# Mutational analysis of a minibinder against a 5-hmdU DNA kinase helical domain-containing protein

The starting design was a helical minibinder of 66 residues, modelled against a bacterial 5-hmdU DNA kinase helical domain-containing protein.

Starting design: MKSLLEKLDDFSMSVLEKIEDLSDKDAKKVLKAAQKEFNKFVKAGGDPDDIDVDRVVDIAKRYINR

Target: MPDLNNFPQYFRKYSWDAKHALYGYPADKYDQFEWIASLERRFNWLRKNCEKGKTASIYLLKEMIQWGGSQNGTLQKFEDGIEQHNIQQLVLDTVSNLSSPEKAIEAALKFPGMGLTYASKMLRFLDPERYGALDRRIRKAFSERLPEVLPKIYDAYDQSMVTGYVAFTEYLDHLKQKLDKEIITRPKCNLPLGSGDSKWRAADIEMAIFCWAESDDL

Binder helix 1 ran from target Tyr25 past Ser38, Arg41 and Arg42 to Trp45 and Tyr59. The following loop met target Lys54 and Thr55, and helix 2 returned across target Tyr59 toward Tyr23 and Gly24. All structures and binding outcomes were predictions from a modelled interface, not measurements. Each variant was built on and compared with the current lead, initially the starting design.

## The helical faces and connecting loop

The first variant combined L8V and K28Y. Binder Leu8 had rested on target Tyr25, and Lys28 on target Tyr23 and Tyr59. The pair was predicted to be harmless but offered no gain and was not kept. Val8 still reached Tyr25, while Tyr28 touched only Tyr59 and lost a backbone hydrogen bond to it, suggesting some tolerance at both positions.

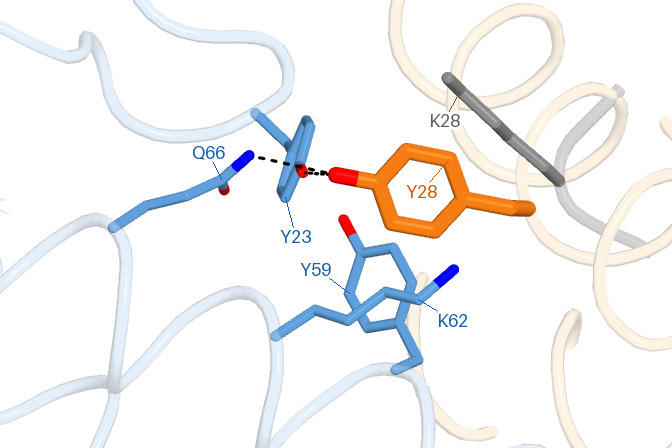
K28Y is shown with the old side chain in gray, the new in orange, and target Tyr23, Tyr59, Lys62 and Gln66 in blue. In every panel, a dashed line is a polar contact in that particular model; the text goes by what most predictions agree on, which may be fewer bonds.

K2E and L5Y altered Lys2, which had no steady target contact, and Leu5, which lay among target Tyr25, Tyr30, Glu34 and Ser38. Together they were predicted to be very harmful. Tyr5 lost Ser38, although binder Asp24 gained a salt bridge to target Lys62. The ring may have fitted poorly, but neither mutation was tested alone.

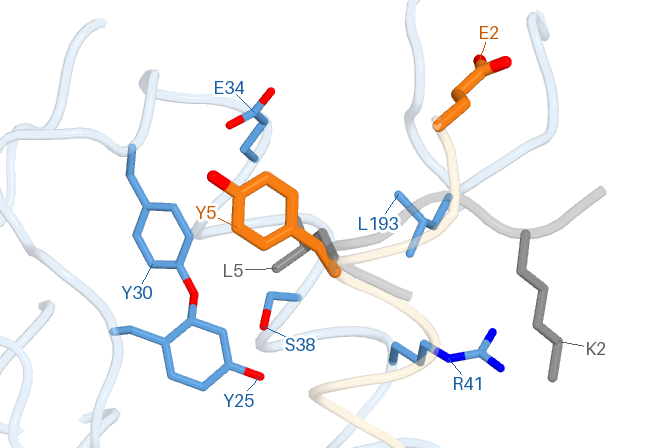
L5Y and K2E are shown with target Tyr25, Tyr30, Glu34, Ser38 and Arg41.

E20D shortened a loop residue that touched target Gly53 and hydrogen-bonded to target Lys54 and Thr55. It was predicted to be helpful, and the variant became the current lead. Asp20 gave up Gly53 but still bonded to the backbone of Lys54 and Thr55, and binder Asp24 paired with target Lys62. The shorter acid may have seated the loop more comfortably.

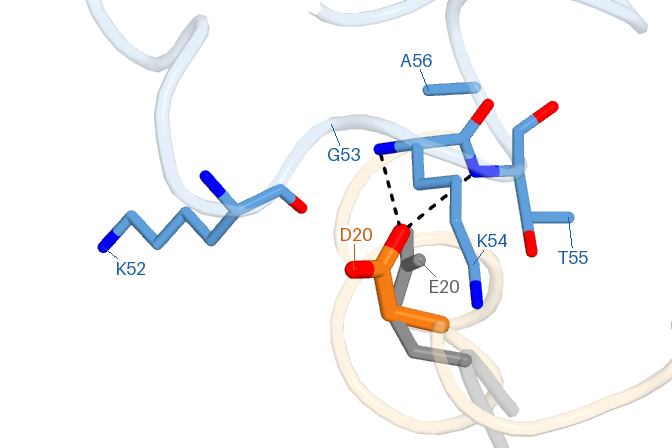
E20D is shown beside target Gly53, Lys54 and Thr55.

## Helix 1 and the outlying helix 3

D9N removed the charge of Asp9, which formed salt bridges with target Arg41 and Arg42 and hydrogen bonds with target Tyr25 and Ser38. This was predicted to be strongly harmful. Asn9 kept the hydrogen bonds but lost the salt bridges. Because the amide is nearly the same size, the charge probably mattered most.

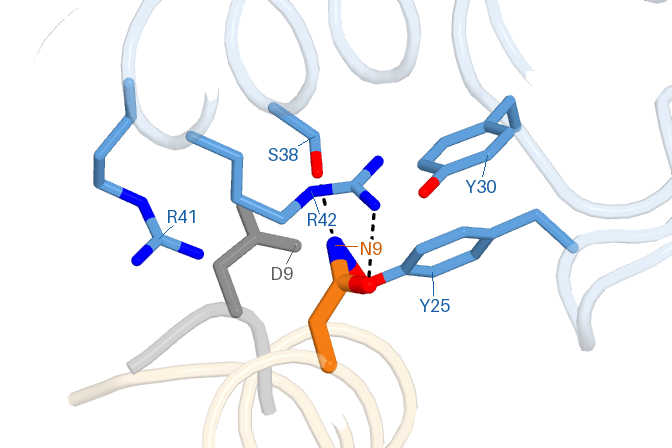
D9N is shown among target Tyr25, Ser38, Arg41 and Arg42.

L5Y was next paired with M13D. Leu5 adjoined target Tyr25, Tyr30, Glu34 and Ser38, while Met13 lay against target Arg42, Trp45 and Leu60. The combination was predicted to be severely harmful, and the binder could not be placed reliably. Burying a carboxylate on a largely hydrophobic patch may have been costly, though Tyr5 could also have contributed.

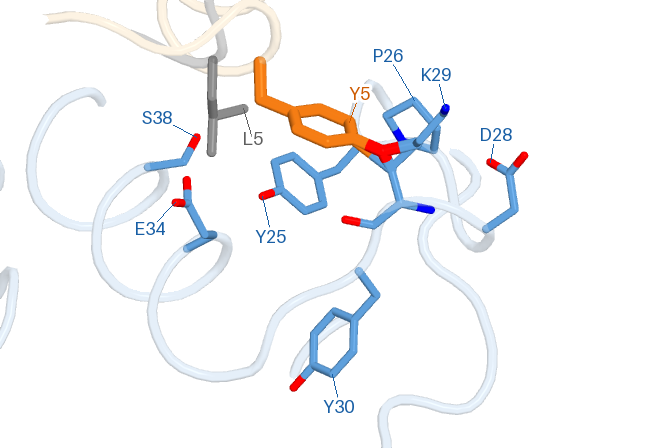
L5Y is shown with target Tyr25, Tyr30, Glu34 and Ser38.

I59A trimmed a helix 3 isoleucine that made no lasting contact with the target. Predicted to be harmless, it left the current lead in place. Ala59 also lay outside the interface, which probably explained the tolerance, although binder Lys32 lost touch with target Tyr23.

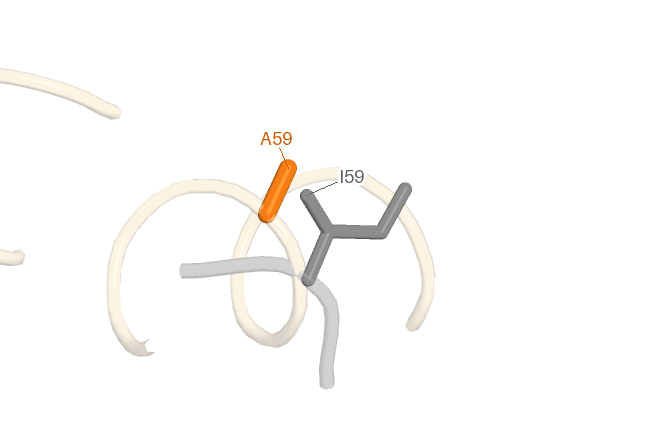
I59A is shown with no target residue near enough to draw.

## The end of helix 1 and neighbouring contacts

L16D replaced a leucine lying against target Ala56 and Tyr59, and was predicted to be very harmful. Asp16 touched target Thr55 and Ala56 instead, and the hydrogen bonds of binder Asp20 rearranged. A likely cost was stripping water from a charge that had no positive partner.

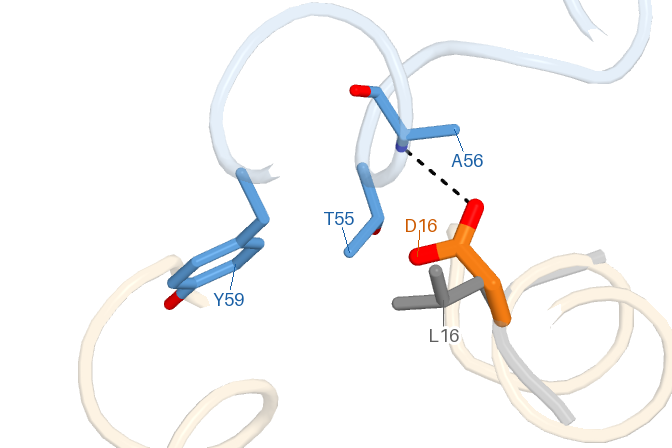
L16D is shown beside target Thr55, Ala56 and Tyr59.

E17L changed a glutamate that leaned on target Trp45 and formed a salt bridge with target Lys52. The mutation was predicted to be harmful. Leu17 touched both residues but could not pair with the lysine's charge, and binder Leu5 lost target Tyr25. Nonpolar contact apparently did not make up the difference.

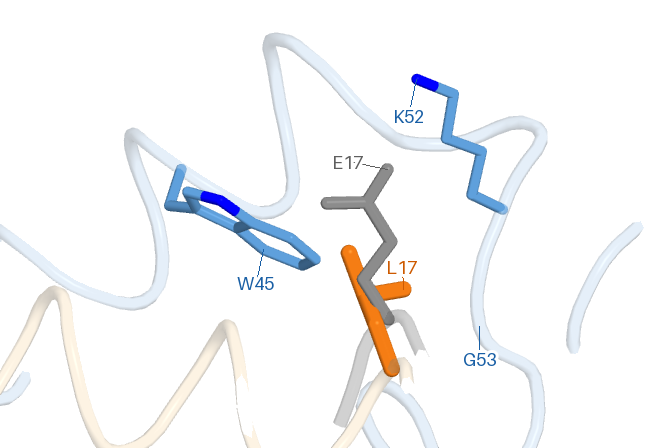
E17L is shown with target Trp45, Lys52 and Gly53.

L16S and N39F were introduced together. Leu16 contacted target Ala56 and Tyr59, and Asn39, in helix 2, hydrogen-bonded to the backbone of target Gly24. The pair was predicted to be helpful and joined E20D in the current lead. Ser16 met target Thr55 and Ala56, Phe39 lay on target Pro26, and binder Met13 reached Tyr59, although binder Glu17 lost its salt bridge. Serine may have fitted where aspartate had not because it is small and neutral, and aromatic rings often stack well on proline. Their contributions could not be separated.

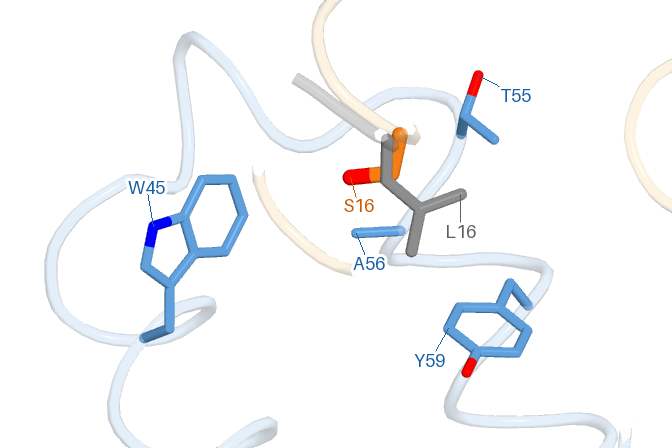
L16S is shown with target Trp45, Thr55, Ala56 and Tyr59.

M13F and I19Q altered Met13, now surrounded by target Arg42, Trp45, Tyr59 and Leu60, and loop residue Ile19, which touched target Thr55. This variant was predicted to be severely harmful, and no dependable binding arrangement emerged. A rigid ring may not have fitted the space occupied by flexible methionine, but an effect of Gln19 could not be excluded.

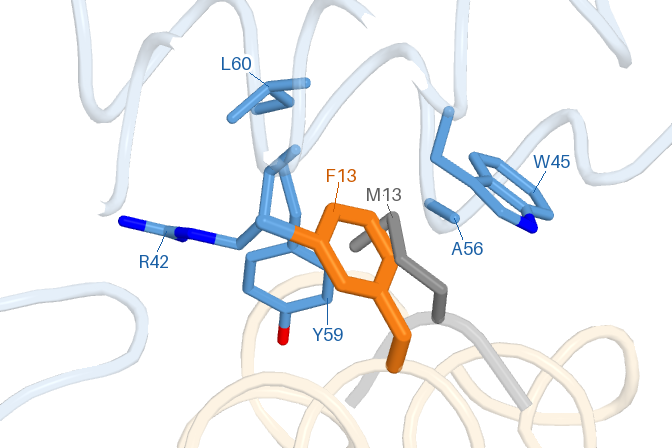
M13F is shown among target Arg42, Trp45, Tyr59 and Leu60.

## The start of helix 1, the loop and helix 2

L5N and E6W replaced Leu5, then touching target Tyr25 and Glu34, and Glu6, which lay along target Arg41. They were predicted to be highly harmful. Asn5 reached only target Tyr30, while Trp6 spread over target Glu34, Ala37, Ser38, Arg41 and Leu193. The binder shifted, and its Asp9 lost the bridge to Arg41 and approached the like charge of target Glu63. That disruption plausibly outweighed the added surface.

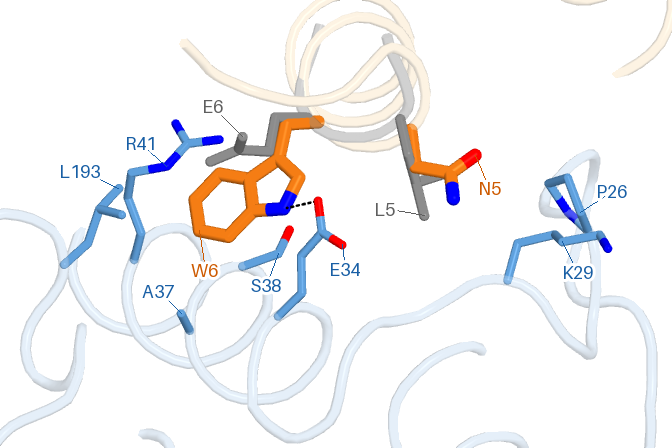
E6W and L5N are shown near target Glu34, Ala37, Ser38 and Arg41, with the old binder overlaid on the new pose.

K36E reversed the charge of a helix 2 residue with no stable target partner. It was predicted to be harmless and, bringing no advantage, was not carried forward. Glu36 found no partner either, so charge there seemed to matter little.

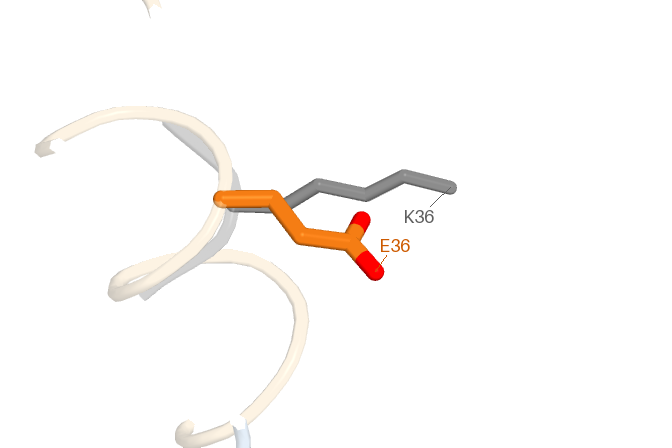
K36E is shown with no target residue within drawing range.

D9W put a large aromatic residue in place of the aspartate that engaged target Tyr25, Ser38, Arg41 and Arg42. It was predicted to be very harmful. Trp9 touched target Trp35 and Arg42 in a shifted pose, without the former hydrogen bonds or salt bridges. Bulk apparently could not replace that polar network.

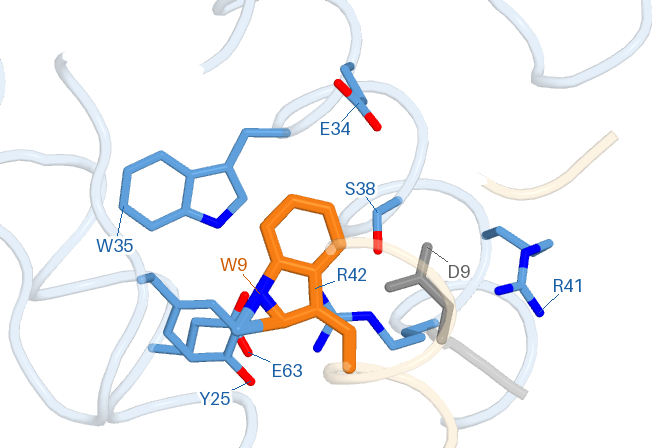
D9W is shown with target Tyr25, Trp35, Ser38, Arg41 and Arg42.

D20E, a return to the starting residue, was combined with L31V. Asp20 hydrogen-bonded to target Lys54 and Thr55, and Leu31 rested on target Tyr59. The pair was predicted to be strongly harmful. Both new residues kept those partners, so the contacts did not explain the loss. The earlier preference for aspartate implicated Glu20, but Val31 may have added to the effect.

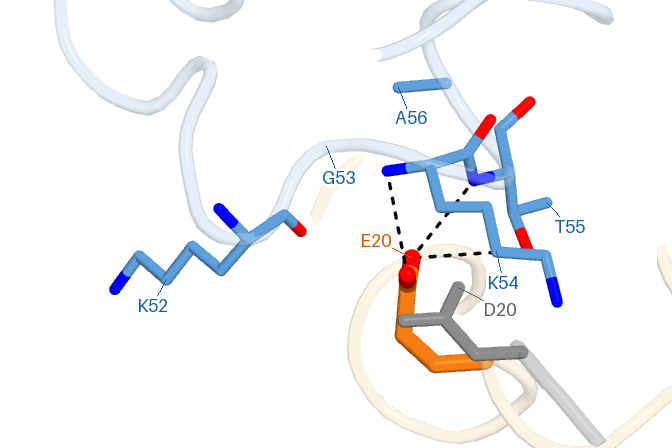
D20E is shown beside target Gly53, Lys54 and Thr55.

D9Q and D24W removed the acids that paired with target Arg41 and Arg42 and with target Lys62, respectively. Together they were predicted to be highly harmful. The pose shifted, with Gln9 hydrogen-bonding to target Tyr30 and Ser38. Trp24 covered target Ile58, Lys62 and Ile82 and bonded to target Glu79. These gains probably failed to offset the lost salt bridges.

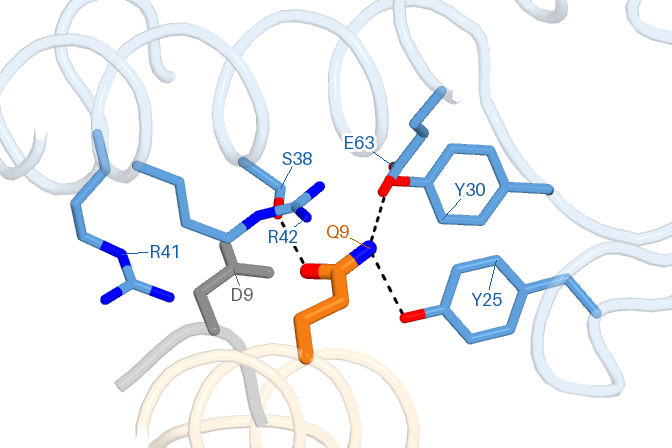
D9Q is shown among target Tyr30, Ser38, Arg41 and Arg42.

D9M placed a flexible, nonpolar side chain where Asp9 bonded to target Tyr25, Ser38, Arg41 and Arg42. This was predicted to be very harmful. Met9 lay against Tyr25 and Arg42 without polar bonds, and the binder moved. Like the other replacements here, it pointed to a need for negative charge.

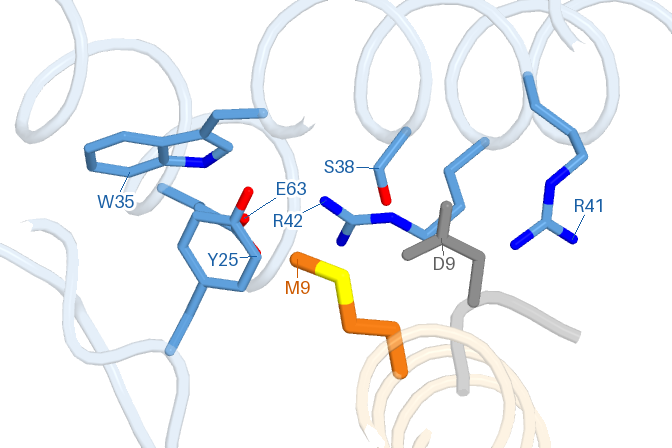
D9M is shown with target Tyr25, Ser38, Arg41 and Arg42.

Q35V changed a helix 2 glutamine that, in the current lead, only leaned on target Tyr25. It was predicted to be helpful and was retained. Val35 contacted target Gly24 and Tyr25, binder Ser12 gained a hydrogen bond to target Tyr59, and binder Glu17 recovered its bridge to target Lys52. A compact nonpolar group may have suited this target loop better than an amide that no longer hydrogen-bonded to it.

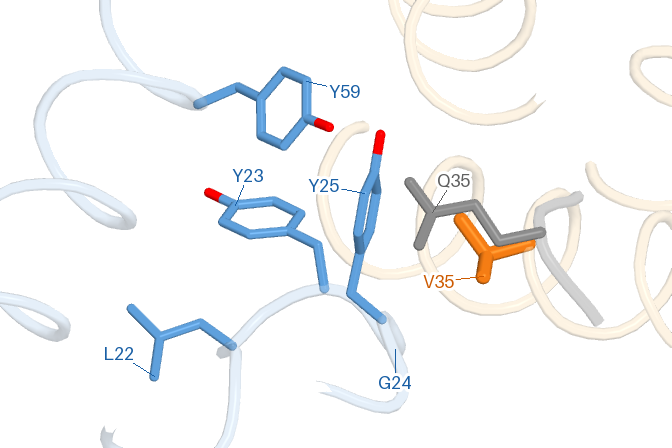
Q35V is shown beside target Tyr23, Gly24, Tyr25 and Tyr59.

## The interface as a whole

The best design carried L16S, E20D, Q35V and N39F. It was predicted to be a large improvement on the start, and its interface was modelled with confidence.

Final design: MKSLLEKLDDFSMSVSEKIDDLSDKDAKKVLKAAVKEFFKFVKAGGDPDDIDVDRVVDIAKRYINR

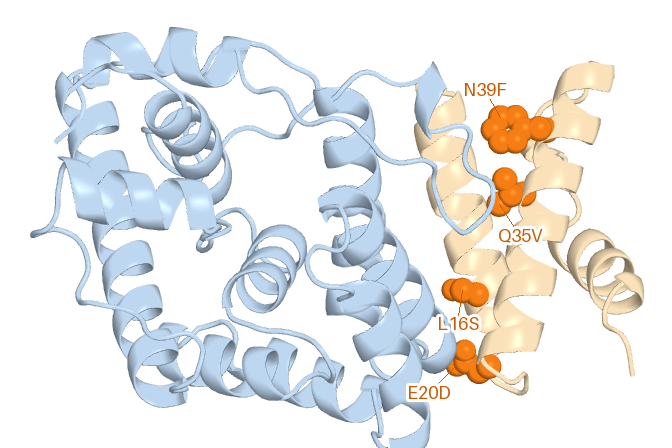
The final complex is shown with the target in pale blue, the binder in pale orange, and side chains that differ from the start as orange spheres.

Most clearly, the predictions favored aspartate at binder position 9, pairing with target Arg41 and Arg42 and hydrogen-bonding to target Tyr25 and Ser38. They also favored Glu17 beside target Trp45 and Lys52, the short acid Asp20 at target Lys54 and Thr55, and compact, nonpolar Val35 against target Gly24 and Tyr25.

On the weaker evidence of paired mutations, they favored small, neutral Ser16 together with aromatic Phe39 over target Pro26. They likewise supported keeping aliphatic Leu5 by target Tyr25 and Tyr30, and flexible Met13 by target Trp45 and Leu60.

The predictions argued against neutralizing binder positions 9 or 17, placing an acid at 16 and probably 13, or adding bulky rings at the expense of salt bridges. Mutations away from the interface, at binder positions 36 and 59, brought no predicted gain.